Side-chain changes in a nanobody against holo-[acyl-carrier-protein] synthase

The nanobody covered a mostly helical patch on holo-[acyl-carrier-protein] synthase from Geobacter sulfurreducens. One part of this surface offered two valines and a phenylalanine. The other ran along a helix bearing a proline, a histidine, a methionine and a glutamate, then passed over small residues into a loop.

Target sequence: MIFGTGIDIVDITRFDRLVEEGNVRLFERLFTPHEMEYCAGKARSSQHYALRFAAKEAFLKACGLGLREGMTWHDVEVVNDTLGKPELKLHGKALKLATDLSLSRTFVSLSHDGAYAVALVVLERP

Starting nanobody (VHH) sequence: QVQLQESGGGLVQPGGSLRLSCAASGFSMLLFRVSWVRQAPGEGREWVSSILGPEGTLYYADSVKGRFTIARDNVKNTLYLLMDSLKSDDTAVYYCARSRGKFNYDSWGQGTQVTVSS

Folding the sequences together gives this model.
């Protein structure tokens, strides 16, 4: 049974400027070290950052919540499986929230075109 | 403005050791892949080693594995190459470079000469 859905769209050029500015503290607040390493290894790092940010926002929208006190952007991590498919990995308070909501599966889909990155999150209950 | 400045090259005997440094400014090494690339006389550029991202995943060319160590000081924004068990065919100009992806280099230092000779 679908519990919730969330979608978010992000202007990739926002991340072009942020990478150029070199504000590492902002990136460390928004992304896990693993996410940063994955993105830094890509030719279009800003696109990959934008997709991950969109995924985190889409997750919060799917739960019907904003970022709550004590929850961090690291709590919702985008990882890739062995085939390169993106998946969400939940930590900390996001994992606790998923448990409290009795979520059985989370699904993420990422896409980009031109200057825009989009993420869709679907949350499933038994 | 992106700048990379290598230092620490010199003349060393075979089997010797040397430490190269690369001071970076105008960007953070935590947001990019940074590499050592060398060019021997009359040859093309050869990738040597890279470090990637905050986790600092390390990559080495087969020709230097076990002998060279790449390291990074995030506070000083400085890249290092520790070279041990040097051989004559390690003689080259060593460059520090930033890339977009694996080998799309967009910024280079001026290089530092390493000469291994008896």
């Amino acid at each position: 049974m679908i519990f919730g859905t969330g979608i978010d769209i992000v202007d990739i050029t926002r991340f072009d400027r942020l990478v150029e500015e070199g504000n590492v503290r902002l990136f460390e607040r928004l992304f896990t070290p693993h996410e940063m390493e994955y993105c830094a290894g890509k030719a279009r790092s800003s696109q990959h950052y934008a997709l991950r940010f969109a995924a985190k926002e889409a997750f919060l929208k799917a739960c019907g919540l904003g970022l709550r006190e004590g929850m961090t952007w690291h709590d919702v991590e985008v990882v890739n499986d062995t085939l390169g498919k993106p998946e969400l990995k939940l930590h900390g308070k996001a994992l606790k929230l998923a448990t409290d909501l009795s979520l059985s599966r989370t699904f993420v889909s990422l896409s980009h075109d031109g200057a825009y990155a989009v993420a869709l999150v679907v949350l499933e209950r038994p | 403005q992106v700048q990379l400045q290598e230092s620490g090259g010199g003349l060393v005997q075979p089997g010797g050791s040397l430490r190269l440094s690369c001071a970076a400014s105008g960007f953070s090494m935590l947001l990019f892949r940074v590499s050592w690339v060398r060019q021997a006389p009359g040859e093309g550029r050869e990738w040597v080693s890279s470090i990637l991202g905050p986790e600092g995943t390390l990559y080495y060319a087969d020709s230097v594995k076990g002998r060279f160590t790449i390291a990074r000081d995030n506070v000083k924004n400085t890249l290092y190459l520790l070279m041990d068990s040097l051989k004559s065919d390690d003689t080259a100009v060593y460059y520090c470079a930033r890339s977009r992806g694996k080998f799309n280099y967009d910024s280079w230092g001026q290089g530092t000469q390493v000469t291994v000779s008896s």

Residues are numbered sequentially along each chain, not by an antibody scheme. All structures and outcomes described here were computed, and none was measured in an experiment.

In the starting model, CDR1 residues L30, L31 and F32 lay over target V19, G22, V24 and F27. CDR2 followed the target helix from P33 to G41, with binder E55, G56 and T57 all hydrogen bonded to target E37. From CDR3, R100 rested against target A43. Each variant carried one change and was compared with the parent sequence, meaning the best design up to that point.

The G56A variant, in CDR2, was predicted to bind more tightly. The glycine had made a backbone hydrogen bond to target E37, whereas the alanine only grazed that residue, so its own contacts did not explain the gain. Alanine allows fewer backbone conformations than glycine and may have steadied the loop. The new model also had a backbone hydrogen bond from binder T57 to target E37 and a salt bridge from binder R100 to target E20. G56A became part of the parent sequence.

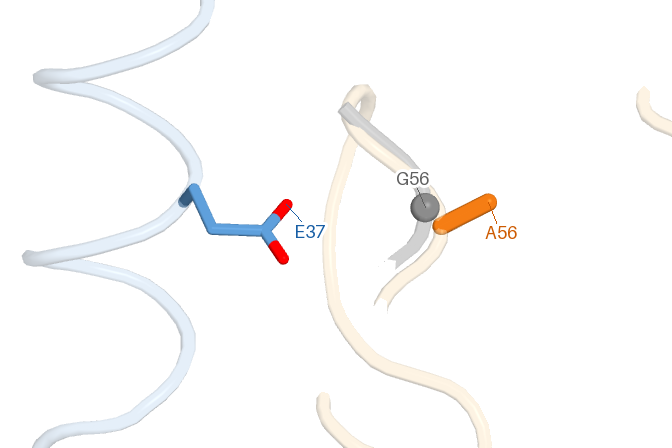
The G56A change beside target E37, with the old side chain in gray, the new one in orange and target residues in blue. Here and below, any dashes link polar atoms that lie close in one sampled model; the discussion ignores those that don't recur across predictions.

With G101P in CDR3, predicted affinity decreased sharply. The glycine had lightly brushed target G41, K42 and A43. Proline sat more firmly against A43, but over in CDR2, binder T57 lost its backbone hydrogen bond to target E37. The rigid ring may have reshaped CDR3 or taken up space needed for a close approach, shifting the rest of the binder.

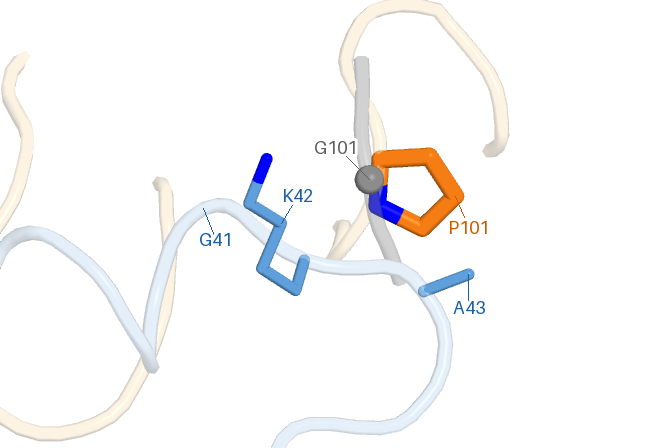
The G101P change with target G41, K42 and A43.

The CDR1 change F32E greatly reduced predicted binding. Glutamate kept the phenylalanine's contact with target V19 and added a hydrogen bond to target S45. Elsewhere, binder E55 lost its packing against target H34 and E37, along with its backbone hydrogen bond to E37. A carboxylate is a poor partner for valine, and accommodating it may have pulled CDR2 out of position at a cost the new hydrogen bond could not repay.

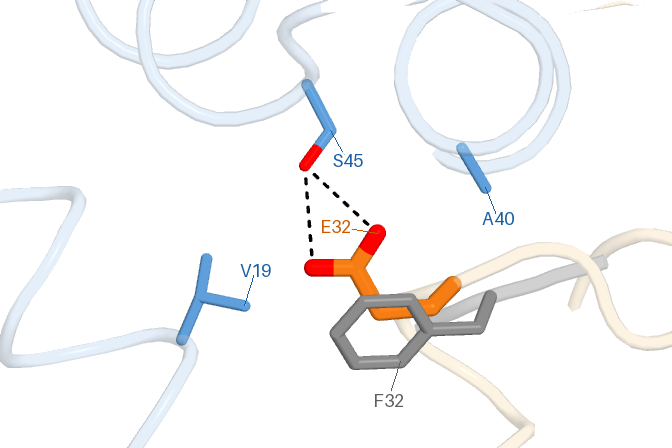
The F32E change with target V19, A40 and S45.

The L52F variant, in CDR2, was predicted to bind far more weakly. Leucine had fitted against target E37, A40 and G41, where the small alanine and glycine let a side chain come close to the helix backbone. The variant could not be placed reliably on the target, leaving no new contacts to interpret. One possibility is that the larger, flat ring did not fit the space leucine had filled.

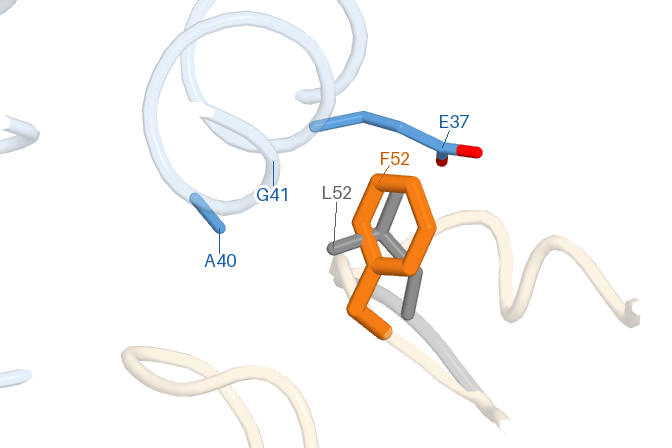
The L52F change with target E37, A40 and G41.

For F32Y in CDR1, predicted affinity decreased. Tyrosine lay against target V19 as phenylalanine had, but two interactions in other loops disappeared: the backbone hydrogen bond from binder T57 to target E37, and the salt bridge from binder R100 to target E20. The only added group was a hydroxyl, which suggested that a little extra polarity or length here could alter how the nanobody sat.

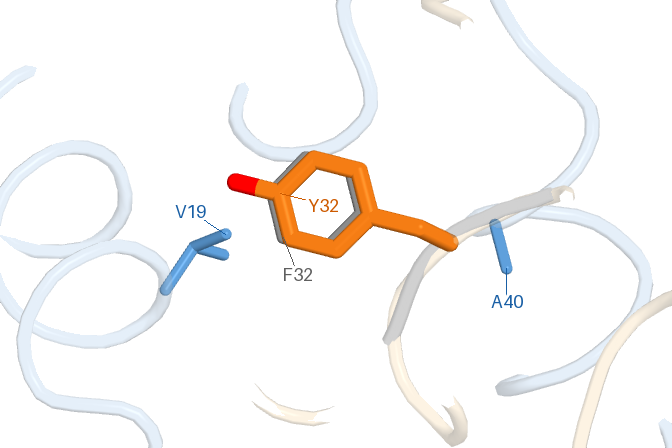
The F32Y change with target V19 and A40.

Predicted binding was greatly reduced by R100I in CDR3. Arginine had done two jobs, pairing its positive charge with target E20 and resting against target A43. No dependable model of the complex emerged for the variant. Isoleucine is short, branched and uncharged, so the loss of reach and of the salt bridge was a plausible cause.

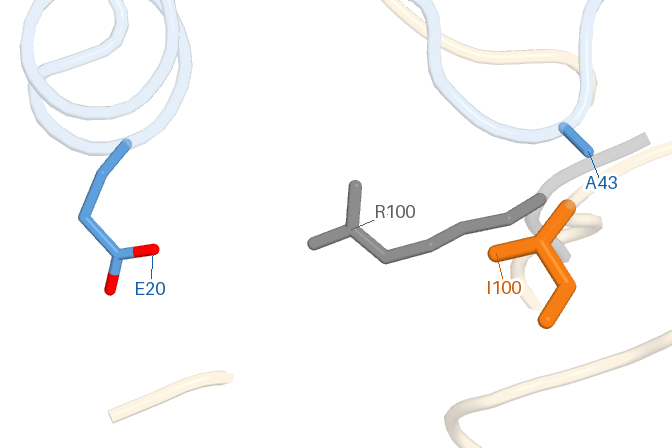
The R100I change with target E20 and A43.

The L30K variant, in CDR1, was predicted to bind more weakly. Leucine had made a hydrophobic contact with target V24, and lysine exchanged it for a salt bridge to target E28. Surface salt bridges often contribute little because both partners are already well solvated by water, and this one was probably worth less than the packing it replaced.

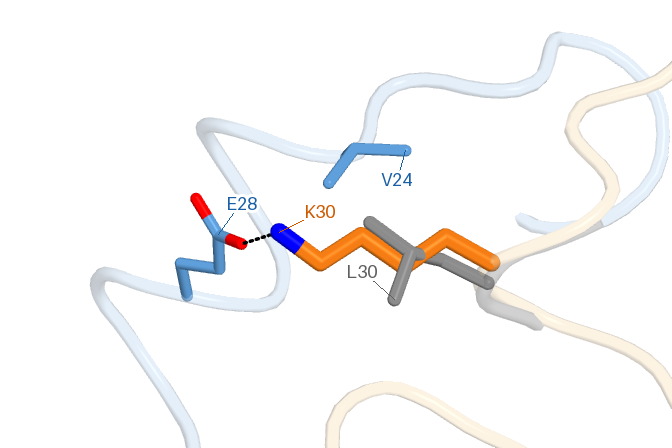
The L30K change with target V24 and E28.

With E55L in CDR2, predicted affinity increased. The glutamate had lain against target P33, H34 and E37 and made a backbone hydrogen bond to E37, but it had also held its negative charge near that of E37. Leucine kept all three contacts and the hydrogen bond. The gain most likely came from removing the repulsion while supplying a nonpolar side chain of suitable shape. E55L was carried forward, so the parent sequence now held both G56A and E55L.

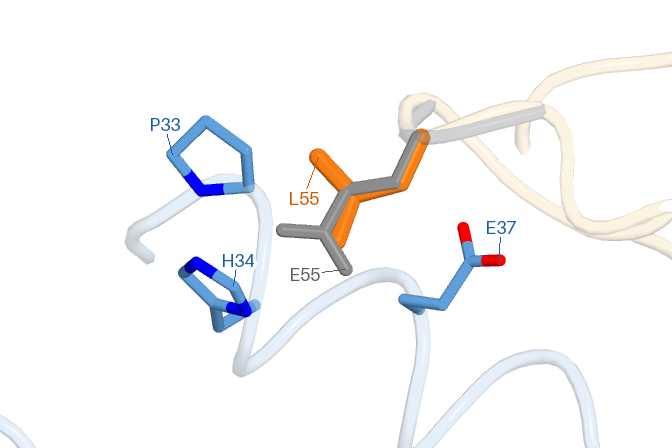
The E55L change with target P33, H34 and E37.

The CDR2 change L52S strongly reduced predicted binding. Where leucine had nestled against target E37, A40 and G41, serine hardly reached them, and binder T57 lost its backbone hydrogen bond to E37. Taken with L52F, this suggested that the site needed a medium-sized hydrophobic side chain, which may also have supported the neighboring part of the loop.

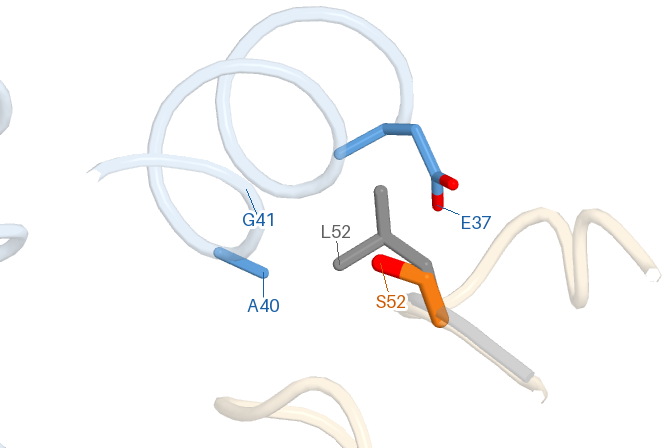
The L52S change with target E37, A40 and G41.

The G101D variant, in CDR3, was predicted to bind much more weakly. Aspartate pressed against target A43, in place of the glycine's glancing contacts with target G41, K42 and A43. It formed no salt bridge with the nearby K42. Since proline and aspartate differ so much in chemistry and both fared badly, the likely requirement was glycine's small size or its backbone freedom.

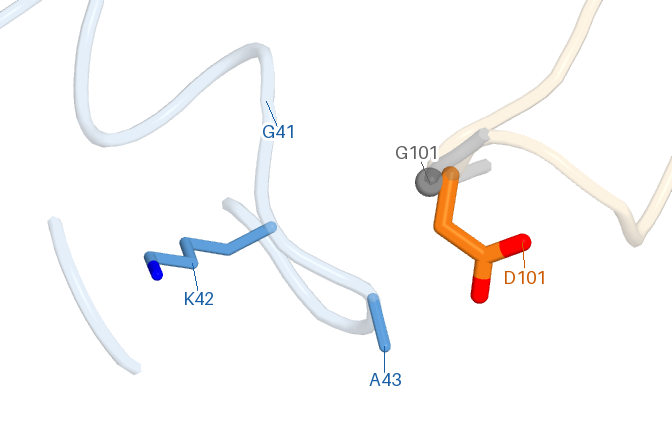
The G101D change with target G41, K42 and A43.

Predicted binding was essentially unchanged by Y105F in CDR3. Neither tyrosine nor phenylalanine made a persistent contact with the target, so removing the hydroxyl presumably left the interface with little to gain or lose. The parent sequence kept its tyrosine.

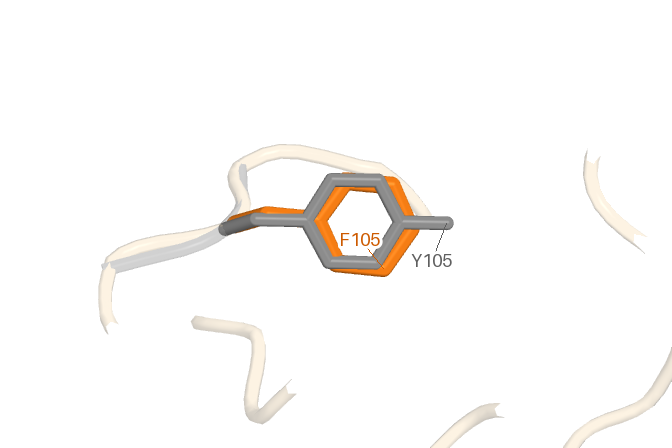
The Y105F change, with no target residue close enough to be drawn.

For L31F in CDR1, predicted affinity decreased. Leucine had contacted target G22, V24 and F27. Phenylalanine retained these partners and also reached target V19, N23 and M36, so lost contacts could not account for the result. The ring may have crowded the site, since touching more residues does not necessarily mean fitting them better.

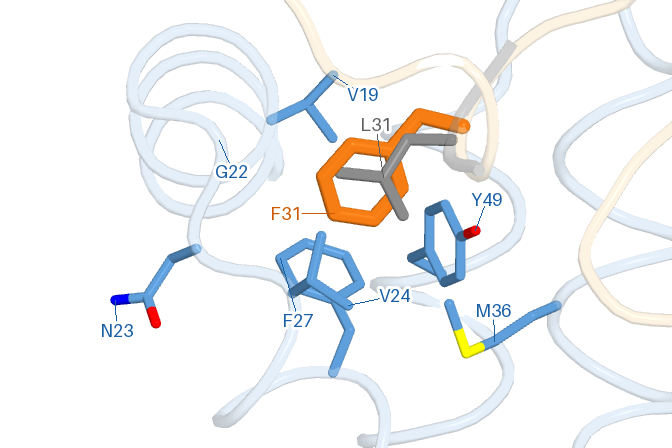
The L31F change with target V19, G22, N23, V24, F27, M36 and Y49.

The L31I variant, at the same position, was predicted to bind more weakly than the parent sequence. Isoleucine kept the contacts with target G22, V24 and F27 and added V19, while binder R98 gained a salt bridge to target E20. These contacts offered no reason for a decline. Isoleucine matches leucine in size but branches closer to the backbone, so the two variants at this position together pointed to a preference for leucine's shape.

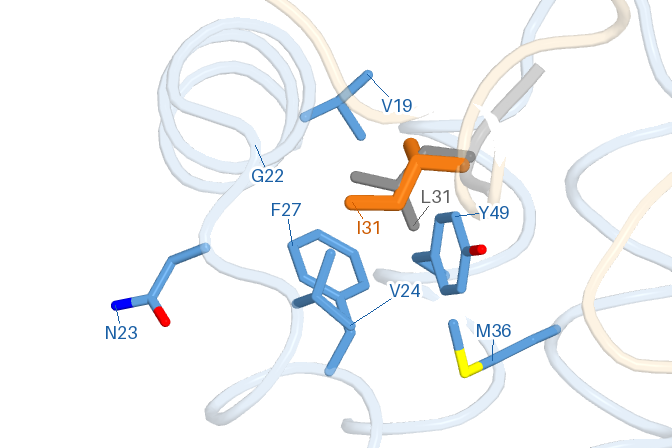
The L31I change with target V19, G22, N23, V24, F27, M36 and Y49.

The CDR2 change L55V reduced predicted binding. Like leucine, valine met target P33, H34 and E37 and made the backbone hydrogen bond to E37, and binder A56 gained a backbone hydrogen bond to E37 as well. With no partner lost, the cause was unclear. The shorter side chain may have covered the same surface less fully.

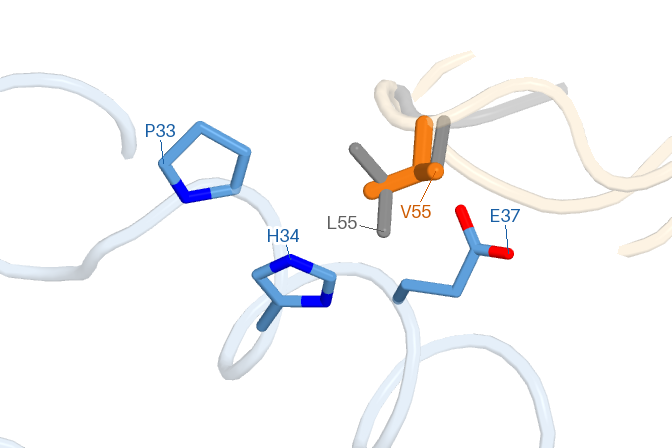
The L55V change with target P33, H34 and E37.

With P54T in CDR2, predicted affinity decreased steeply. Proline had sat against target P33, M36 and E37. Threonine kept the packing only with M36, while forming a hydrogen bond to the backbone of P33 and a backbone hydrogen bond to E37. These bonds apparently did not make up for the proline ring, which probably both supplied a close nonpolar fit and held the loop in shape.

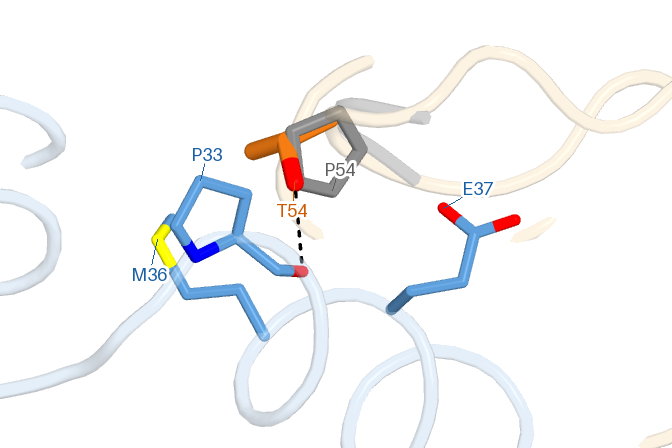
The P54T change with target P33, M36 and E37.

The L55M variant, in CDR2, was predicted to bind more weakly. Methionine reproduced leucine's contacts with target P33, H34 and E37, including the backbone hydrogen bond, so the contacts did not distinguish them. Its more flexible chain may have cost more to hold in place. Together with L55V, this indicated that shape mattered here even among uncharged, hydrophobic residues.

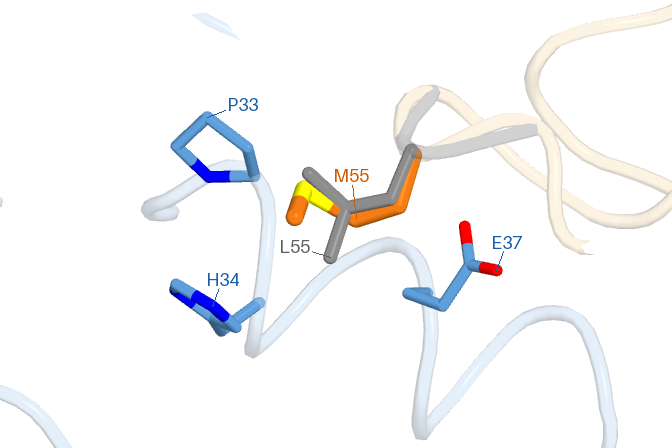
The L55M change with target P33, H34 and E37.

The best design overall carried G56A and E55L, adjacent changes in CDR2, and was predicted to bind far more tightly than the starting nanobody. Its interface was modelled with confidence.

Final sequence: QVQLQESGGGLVQPGGSLRLSCAASGFSMLLFRVSWVRQAPGEGREWVSSILGPLATLYYADSVKGRFTIARDNVKNTLYLLMDSLKSDDTAVYYCARSRGKFNYDSWGQGTQVTVSS

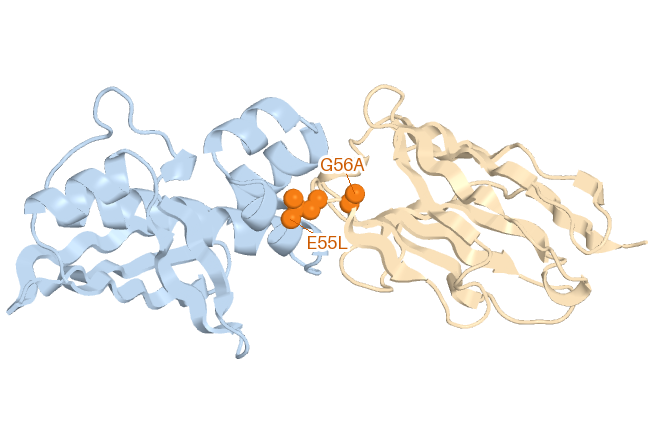
The whole final complex, with the target in pale blue, the binder in pale orange and the side chains changed by E55L and G56A as orange spheres.

Along the target helix from P33 to G41, the predictions favored a nonpolar, probably well-ordered CDR2 built around target E37. That glutamate was met by backbone hydrogen bonds from binder L55 and T57 and by a further hydrogen bond from T57, without an acidic side chain at binder position 55 to oppose it. The preferred binder residues were leucine at 52 against target A40 and G41, proline at 54, leucine at 55 ahead of glutamate, valine or methionine, and alanine ahead of glycine at 56.

On the hydrophobic patch formed by target V19, V24 and F27, the predictions favored leucines at binder positions 30 and 31 and phenylalanine at 32. In CDR3 they favored arginine at 100 to pair with target E20, and glycine at 101 beside the target loop. The changes to avoid were added charge or polarity at binder positions 30 and 32, a differently shaped side chain at 31, a bulky ring or a small polar residue at 52, and the loss of P54, R100 or G101. An extra hydrogen bond, salt bridge or contact did not improve predicted binding when it came at the expense of a side chain that already fitted.